Scientist: The target is a DUF6483 family protein from Thermocaproicibacter melissae: MFYENDWVMRQINMLVQFAARVIFHKDTVEYDIEDESNLTDTDDLYLKIQKLLQEGKICEAEDLLFENRSDTEAYLTLALDFYQKLSKMSDEELEQHNFSRQEIYDGLKEVLFRFKGMPELPVEL

The starting antibody Fv, numbered sequentially along each chain, is: VH: EVQLVQSGGGLVQPGRSLRLSCTASGFDSSRWSISWVRQAPGKGLEWVGFIRKESNGYTTEYAASVKGRFTISRDDSKSIAYLQMNSLKTEDTAVYYCTRGLRPLDYWGQGTLVTVSS VL: DVVMTQSPLSLPVTPGEPASISCRSSQSLLSSYGLDWLDWYLQKPGQSPQLLIYLGSVRKSGVPDRFSGSGSGTDFTLKISRVEAEDVGVYYCMQTINLPPLTFGPGTKVDIK

Colleague: All structures and binding effects here are model predictions, not experimental findings.

Scientist: Can VL p.Leu55Ile be expected to out-bind the starting design?

Colleague: No, it is predicted to fall short. Leu55, in CDR-L2, rests against Leu47 on a target helix. Isoleucine branches closer to the backbone and may fit less well, but the variant cannot be placed reliably, so its contacts offer no explanation.

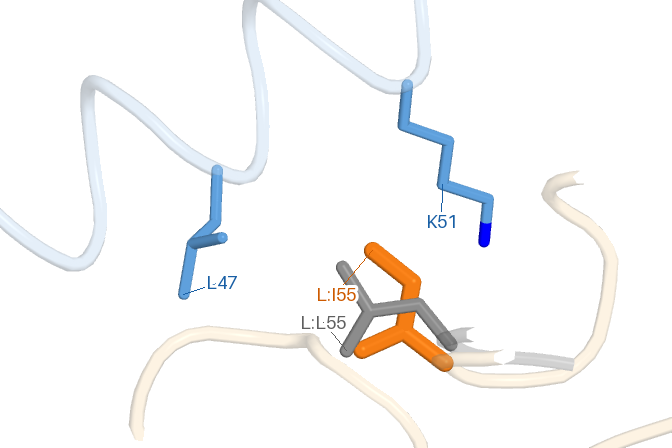
VL p.Leu55Ile near target Leu47 and Lys51, with the old side chain gray, the new one orange and target residues blue. Dashes in these pictures mark polar contacts in a single prediction; the description keeps to bonds found in a majority of the models.

Scientist: Will VL p.Trp37Arg let the binder engage the target more strongly?

Colleague: Yes, more strongly, in the model. In CDR-L1, tryptophan lies against target Leu39 and Leu47, whereas arginine forms a salt bridge with Asp44. Nearby contacts shift too: VH Phe50 and Leu102 gain contact with target Ser37, while VH Arg31 loses its salt bridge to Asp32. Either the new charge or removal of the bulky ring could be helping. This becomes the best design so far.

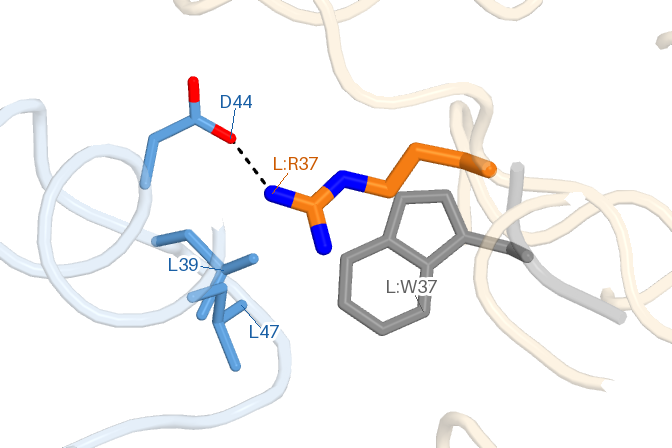
VL p.Trp37Arg with target Leu39, Asp44 and Leu47.

Scientist: Tell me whether VH p.Arg103Gly with VL p.Tyr33Ala and p.Arg59Leu leaves binding better or worse than the best design so far.

Colleague: Far worse, by prediction, with no dependable pose. VH Arg103 normally hydrogen-bonds to the backbone of target Glu36 and touches Leu39. VL Tyr33 nestles among target Asp41, Asp44, Leu45, Lys48 and Asn68, while VL Arg59 only grazes Gln54. Stripping the first two side chains plausibly costs most, though the round cannot separate them.

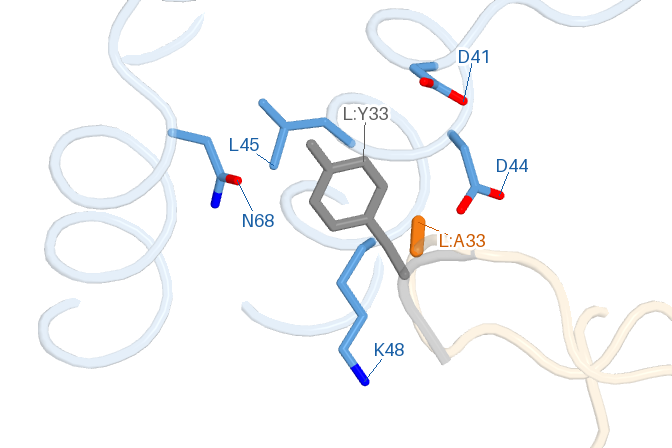
VL p.Tyr33Ala laid onto the earlier design's pose, with target Asp41, Asp44, Leu45, Lys48 and Asn68.

Scientist: Can the VL p.Leu35Ser variant beat the best design so far?

Colleague: No, its predicted binding falls far short. Leu35, in CDR-L1, sits against target Leu47, Lys48 and Lys51. The variant has no trustworthy pose, but a small polar serine probably cannot cover that leucine and the greasy stems of the lysines.

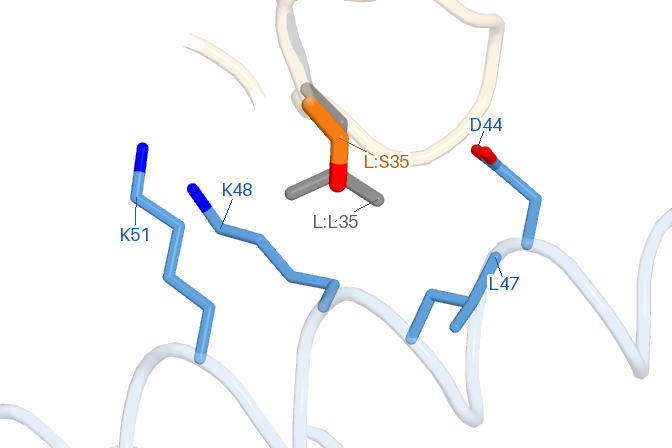
VL p.Leu35Ser laid onto the earlier design's pose, with target Asp44, Leu47, Lys48 and Lys51.

Scientist: Will VH p.Ser33Val strengthen binding?

Colleague: No, modelled binding is about as strong. The CDR-H1 serine hydrogen-bonds to target Glu36, which valine merely brushes. That bond seems dispensable, and the mutation is not kept.

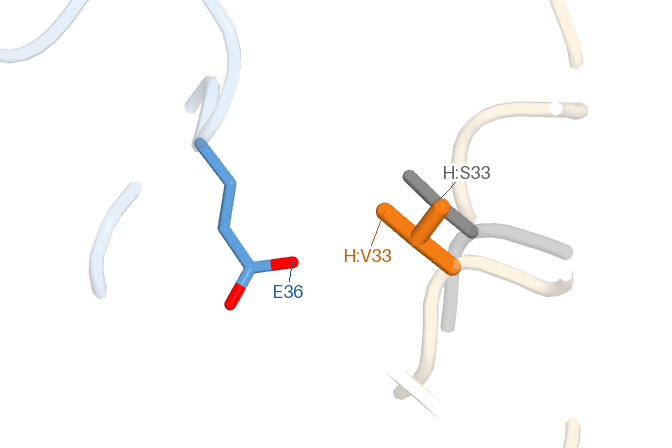
VH p.Ser33Val beside target Glu36.

Scientist: Is binding better or worse with VH p.Arg31Lys and p.Leu102Tyr plus VL p.Val58Ile?

Colleague: Far worse, the model predicts, and the pose is uncertain. Beforehand, VH Arg31 skims target Asp32, VH Leu102 in CDR-H3 presses against Glu36 and Ser37, and VL Val58 meets Lys51. Tyrosine is the biggest change in shape and might crowd the target loop, but this round alone cannot assign blame.

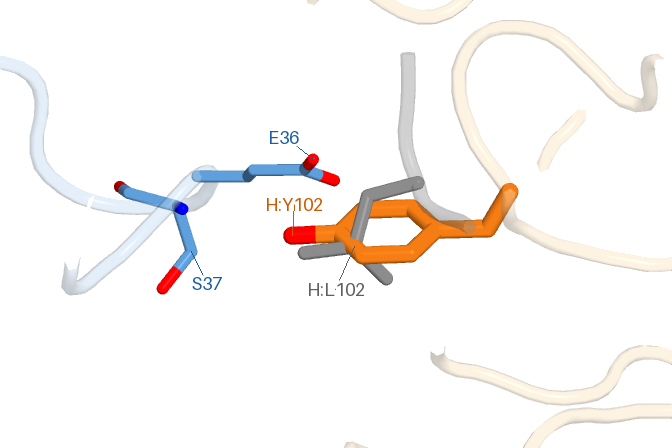
VH p.Leu102Tyr with target Glu36 and Ser37.

Scientist: Can a variant with VH p.Trp32His and p.Ser33Val and VL p.Ser31Gly out-bind the best design so far?

Colleague: Yes, it is predicted to. VH position 32 makes no lasting target contact with either residue, VH Val33 again gives up the bond to Glu36, and VL Gly31 gives up one to Asp44. Meanwhile VL Tyr33 gains a hydrogen bond to target Asp41 and VH Lys53 settles against Glu34, although some other CDR-L1 contacts go.

Since valine alone ties, the other mutations or the combination presumably matter, perhaps by letting the loops resettle. All three carry forward in the new best design so far.

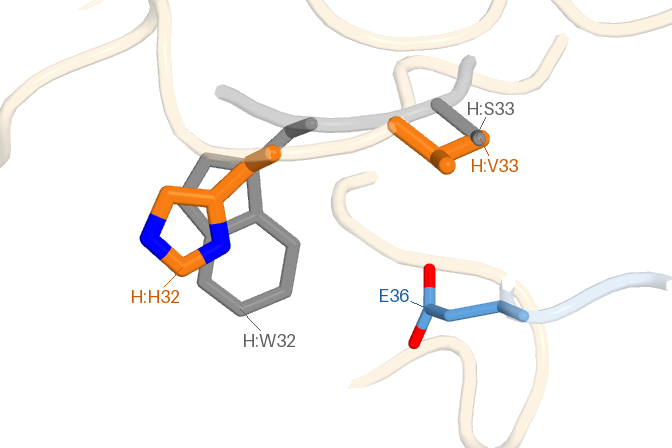
VH p.Ser33Val and p.Trp32His near target Glu36.

Scientist: Will VH p.Arg31Asn with VL p.Tyr33Arg and p.Arg37Asn make the binder engage more strongly?

Colleague: No, less strongly, according to the prediction. The asparagines lose the salt bridges from VH Arg31 to target Glu30 and from VL Arg37 to Asp44. Arginine at VL 33 still hydrogen-bonds to target Asn68, but loses tyrosine's contacts with Asp41 and Leu64. Any of these losses could contribute.

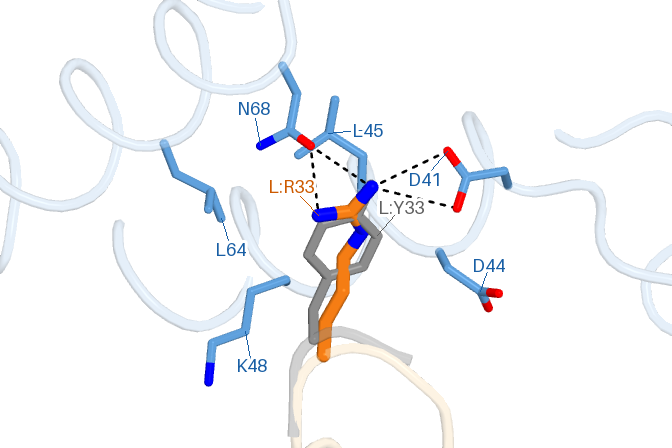
VL p.Tyr33Arg with target Asp41, Asp44, Leu45, Lys48, Leu64 and Asn68.

Scientist: Tell me whether VL p.Tyr33Phe, p.Leu55Phe and p.Ser57Leu together leave binding better or worse.

Colleague: Far worse, as modelled. Phe33 keeps most of the ring's packing but, lacking a hydroxyl, loses the hydrogen bonds to target Asp41 and Asn68. Phe55 still touches target Leu47, and Leu57 replaces a hydrogen bond to Lys51 with simple packing. This suggests that the polar contacts matter, although the larger CDR-L2 side chains may also fit poorly.

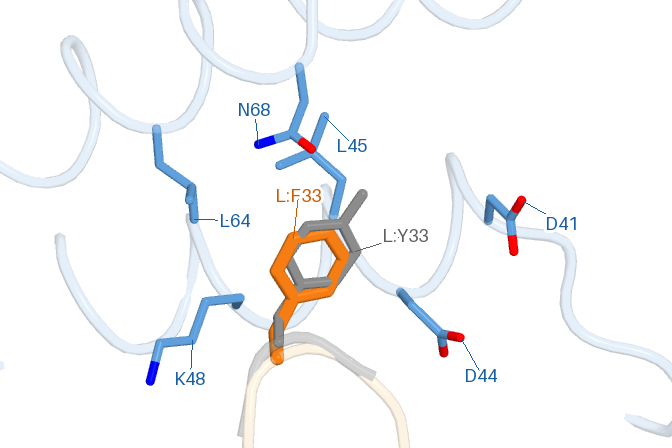
VL p.Tyr33Phe with target Asp41, Asp44, Leu45, Lys48, Leu64 and Asn68.

Scientist: Can VH p.Ser55Lys outdo the best design so far?

Colleague: No, the prediction is a tie. This CDR-H2 serine has no stable contact with the target. Lysine reaches target Glu34 but lies against it without forming a salt bridge, which may be why it adds nothing. Serine stays.

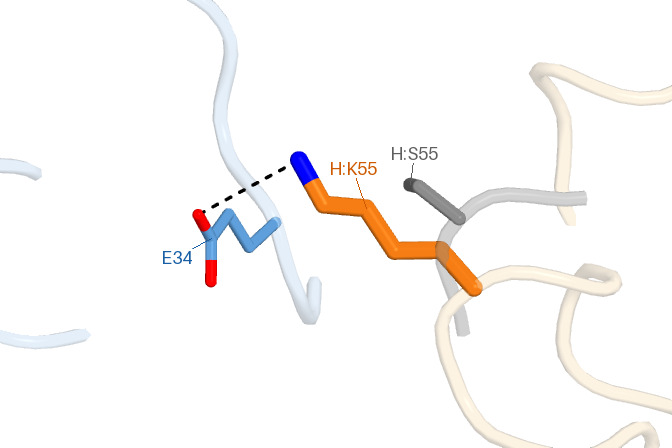
VH p.Ser55Lys beside target Glu34.

Scientist: Will VH p.Leu102Val give a stronger hold on the target?

Colleague: No, it is expected to be about as strong. Valine preserves the packing against target Glu36 and Ser37 and adds a hydrogen bond from its backbone to Glu36, while VL Val58 loses contact with Gln54. A smaller aliphatic residue seems tolerated here, but leucine is retained.

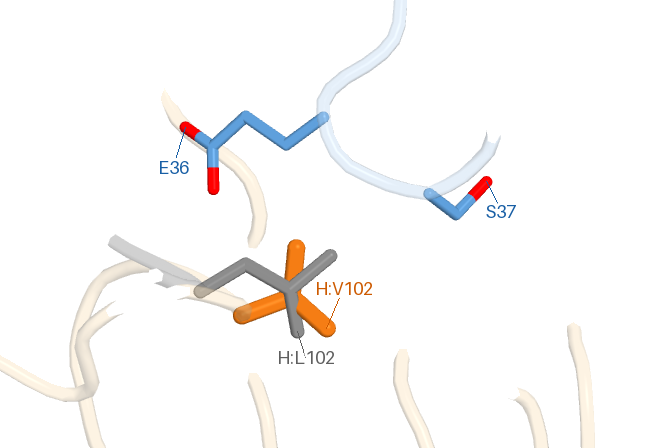
VH p.Leu102Val with target Glu36 and Ser37.

Scientist: Tell me how a variant with VH p.Val33Phe and VL p.Tyr33Ile and p.Leu55Ala is expected to bind compared with the best design so far.

Colleague: Far worse, in the prediction. VH Phe33 reaches target Asp35, Glu36 and Ser37. However, VL Ile33 keeps only packing against Asp44 and Lys48, with none of tyrosine's hydrogen bonds, and VL Ala55 no longer reaches Leu47. The losses along the helices probably outweigh any gain at the loop, and the new ring may itself be a burden.

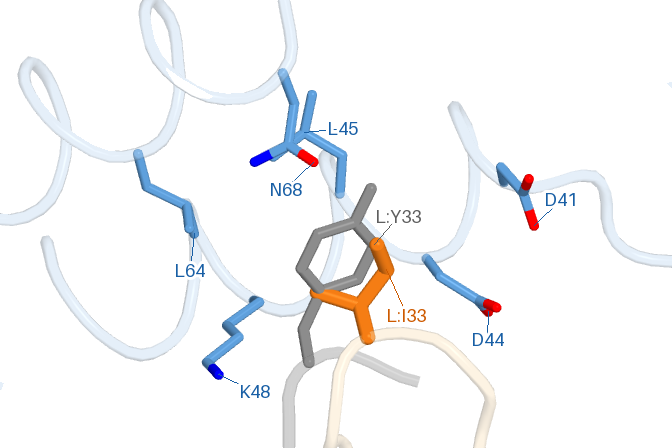
VL p.Tyr33Ile with target Asp41, Asp44, Leu45, Lys48, Leu64 and Asn68.

Scientist: Can the VL p.Arg37Met variant out-bind the best design so far?

Colleague: No, it ties in the model. Methionine loses the salt bridge to target Asp44 and only brushes Leu39, while VH Arg52 gains packing against Asp35. So the charge looks unnecessary, and the earlier gain may owe more to replacing tryptophan with a slim, flexible chain. Arginine stays.

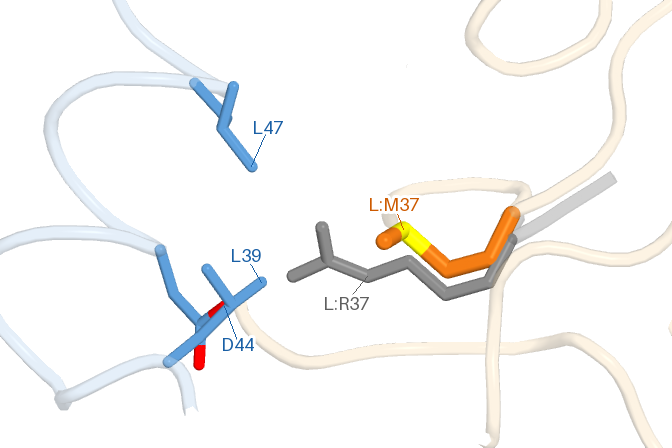
VL p.Arg37Met with target Leu39, Asp44 and Leu47.

Scientist: Will VH p.Leu102Tyr on its own let the binder engage more strongly?

Colleague: No, far less strongly by prediction, and no convincing pose emerges. Leucine and valine both fit against target Glu36 and Ser37, so the ring is probably too large. It could also account for the earlier drop when combined with other mutations.

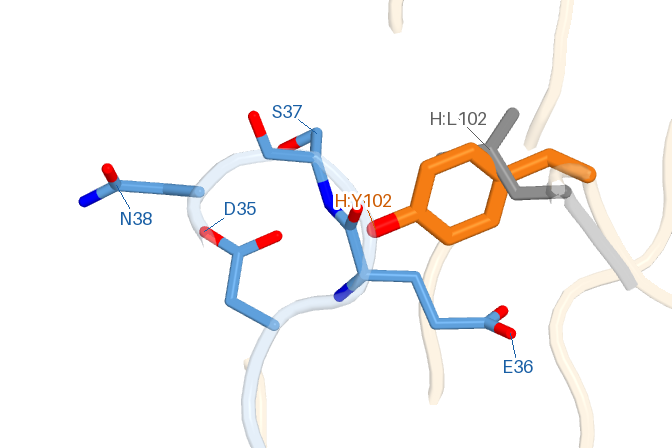
VH p.Leu102Tyr laid onto the earlier design's pose, with target Asp35, Glu36, Ser37 and Asn38.

Scientist: Which design comes out best overall?

Colleague: The one carrying VH p.Trp32His and p.Ser33Val with VL p.Ser31Gly and p.Trp37Arg. It is predicted to bind far better than the start, with moderate confidence in its interface: VH: EVQLVQSGGGLVQPGRSLRLSCTASGFDSSRHVISWVRQAPGKGLEWVGFIRKESNGYTTEYAASVKGRFTISRDDSKSIAYLQMNSLKTEDTAVYYCTRGLRPLDYWGQGTLVTVSS VL: DVVMTQSPLSLPVTPGEPASISCRSSQSLLGSYGLDRLDWYLQKPGQSPQLLIYLGSVRKSGVPDRFSGSGSGTDFTLKISRVEAEDVGVYYCMQTINLPPLTFGPGTKVDIK

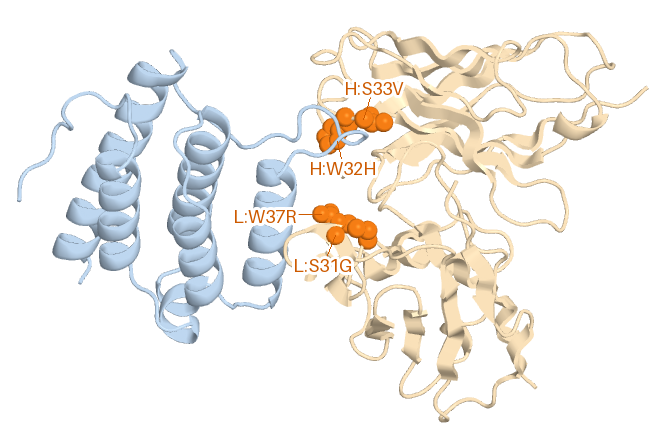
The final complex, with the target pale blue, the binder pale orange and side chains that differ from the start as orange spheres.

Scientist: What does this target want from a binder?

Colleague: At its acidic loop, the predictions favor a modest aliphatic residue, leucine or valine, at VH 102. VH Arg31, Arg52 and Lys53 pair with target Glu30, Asp35 and Asp32, and VH Arg103 bonds to the loop's backbone, though none is tested alone.

On the helices, they favor leucines at VL 35 and 55 against target Leu47, and slim arginine or methionine at VL 37. Tyrosine at VL 33 appears to supply both packing and hydrogen bonds, and VL Ser57 bonds to target Lys51, though both are changed only alongside other positions. The predictions argue against tyrosine at VH 102, serine at VL 35, isoleucine at VL 55 and tryptophan at VL 37.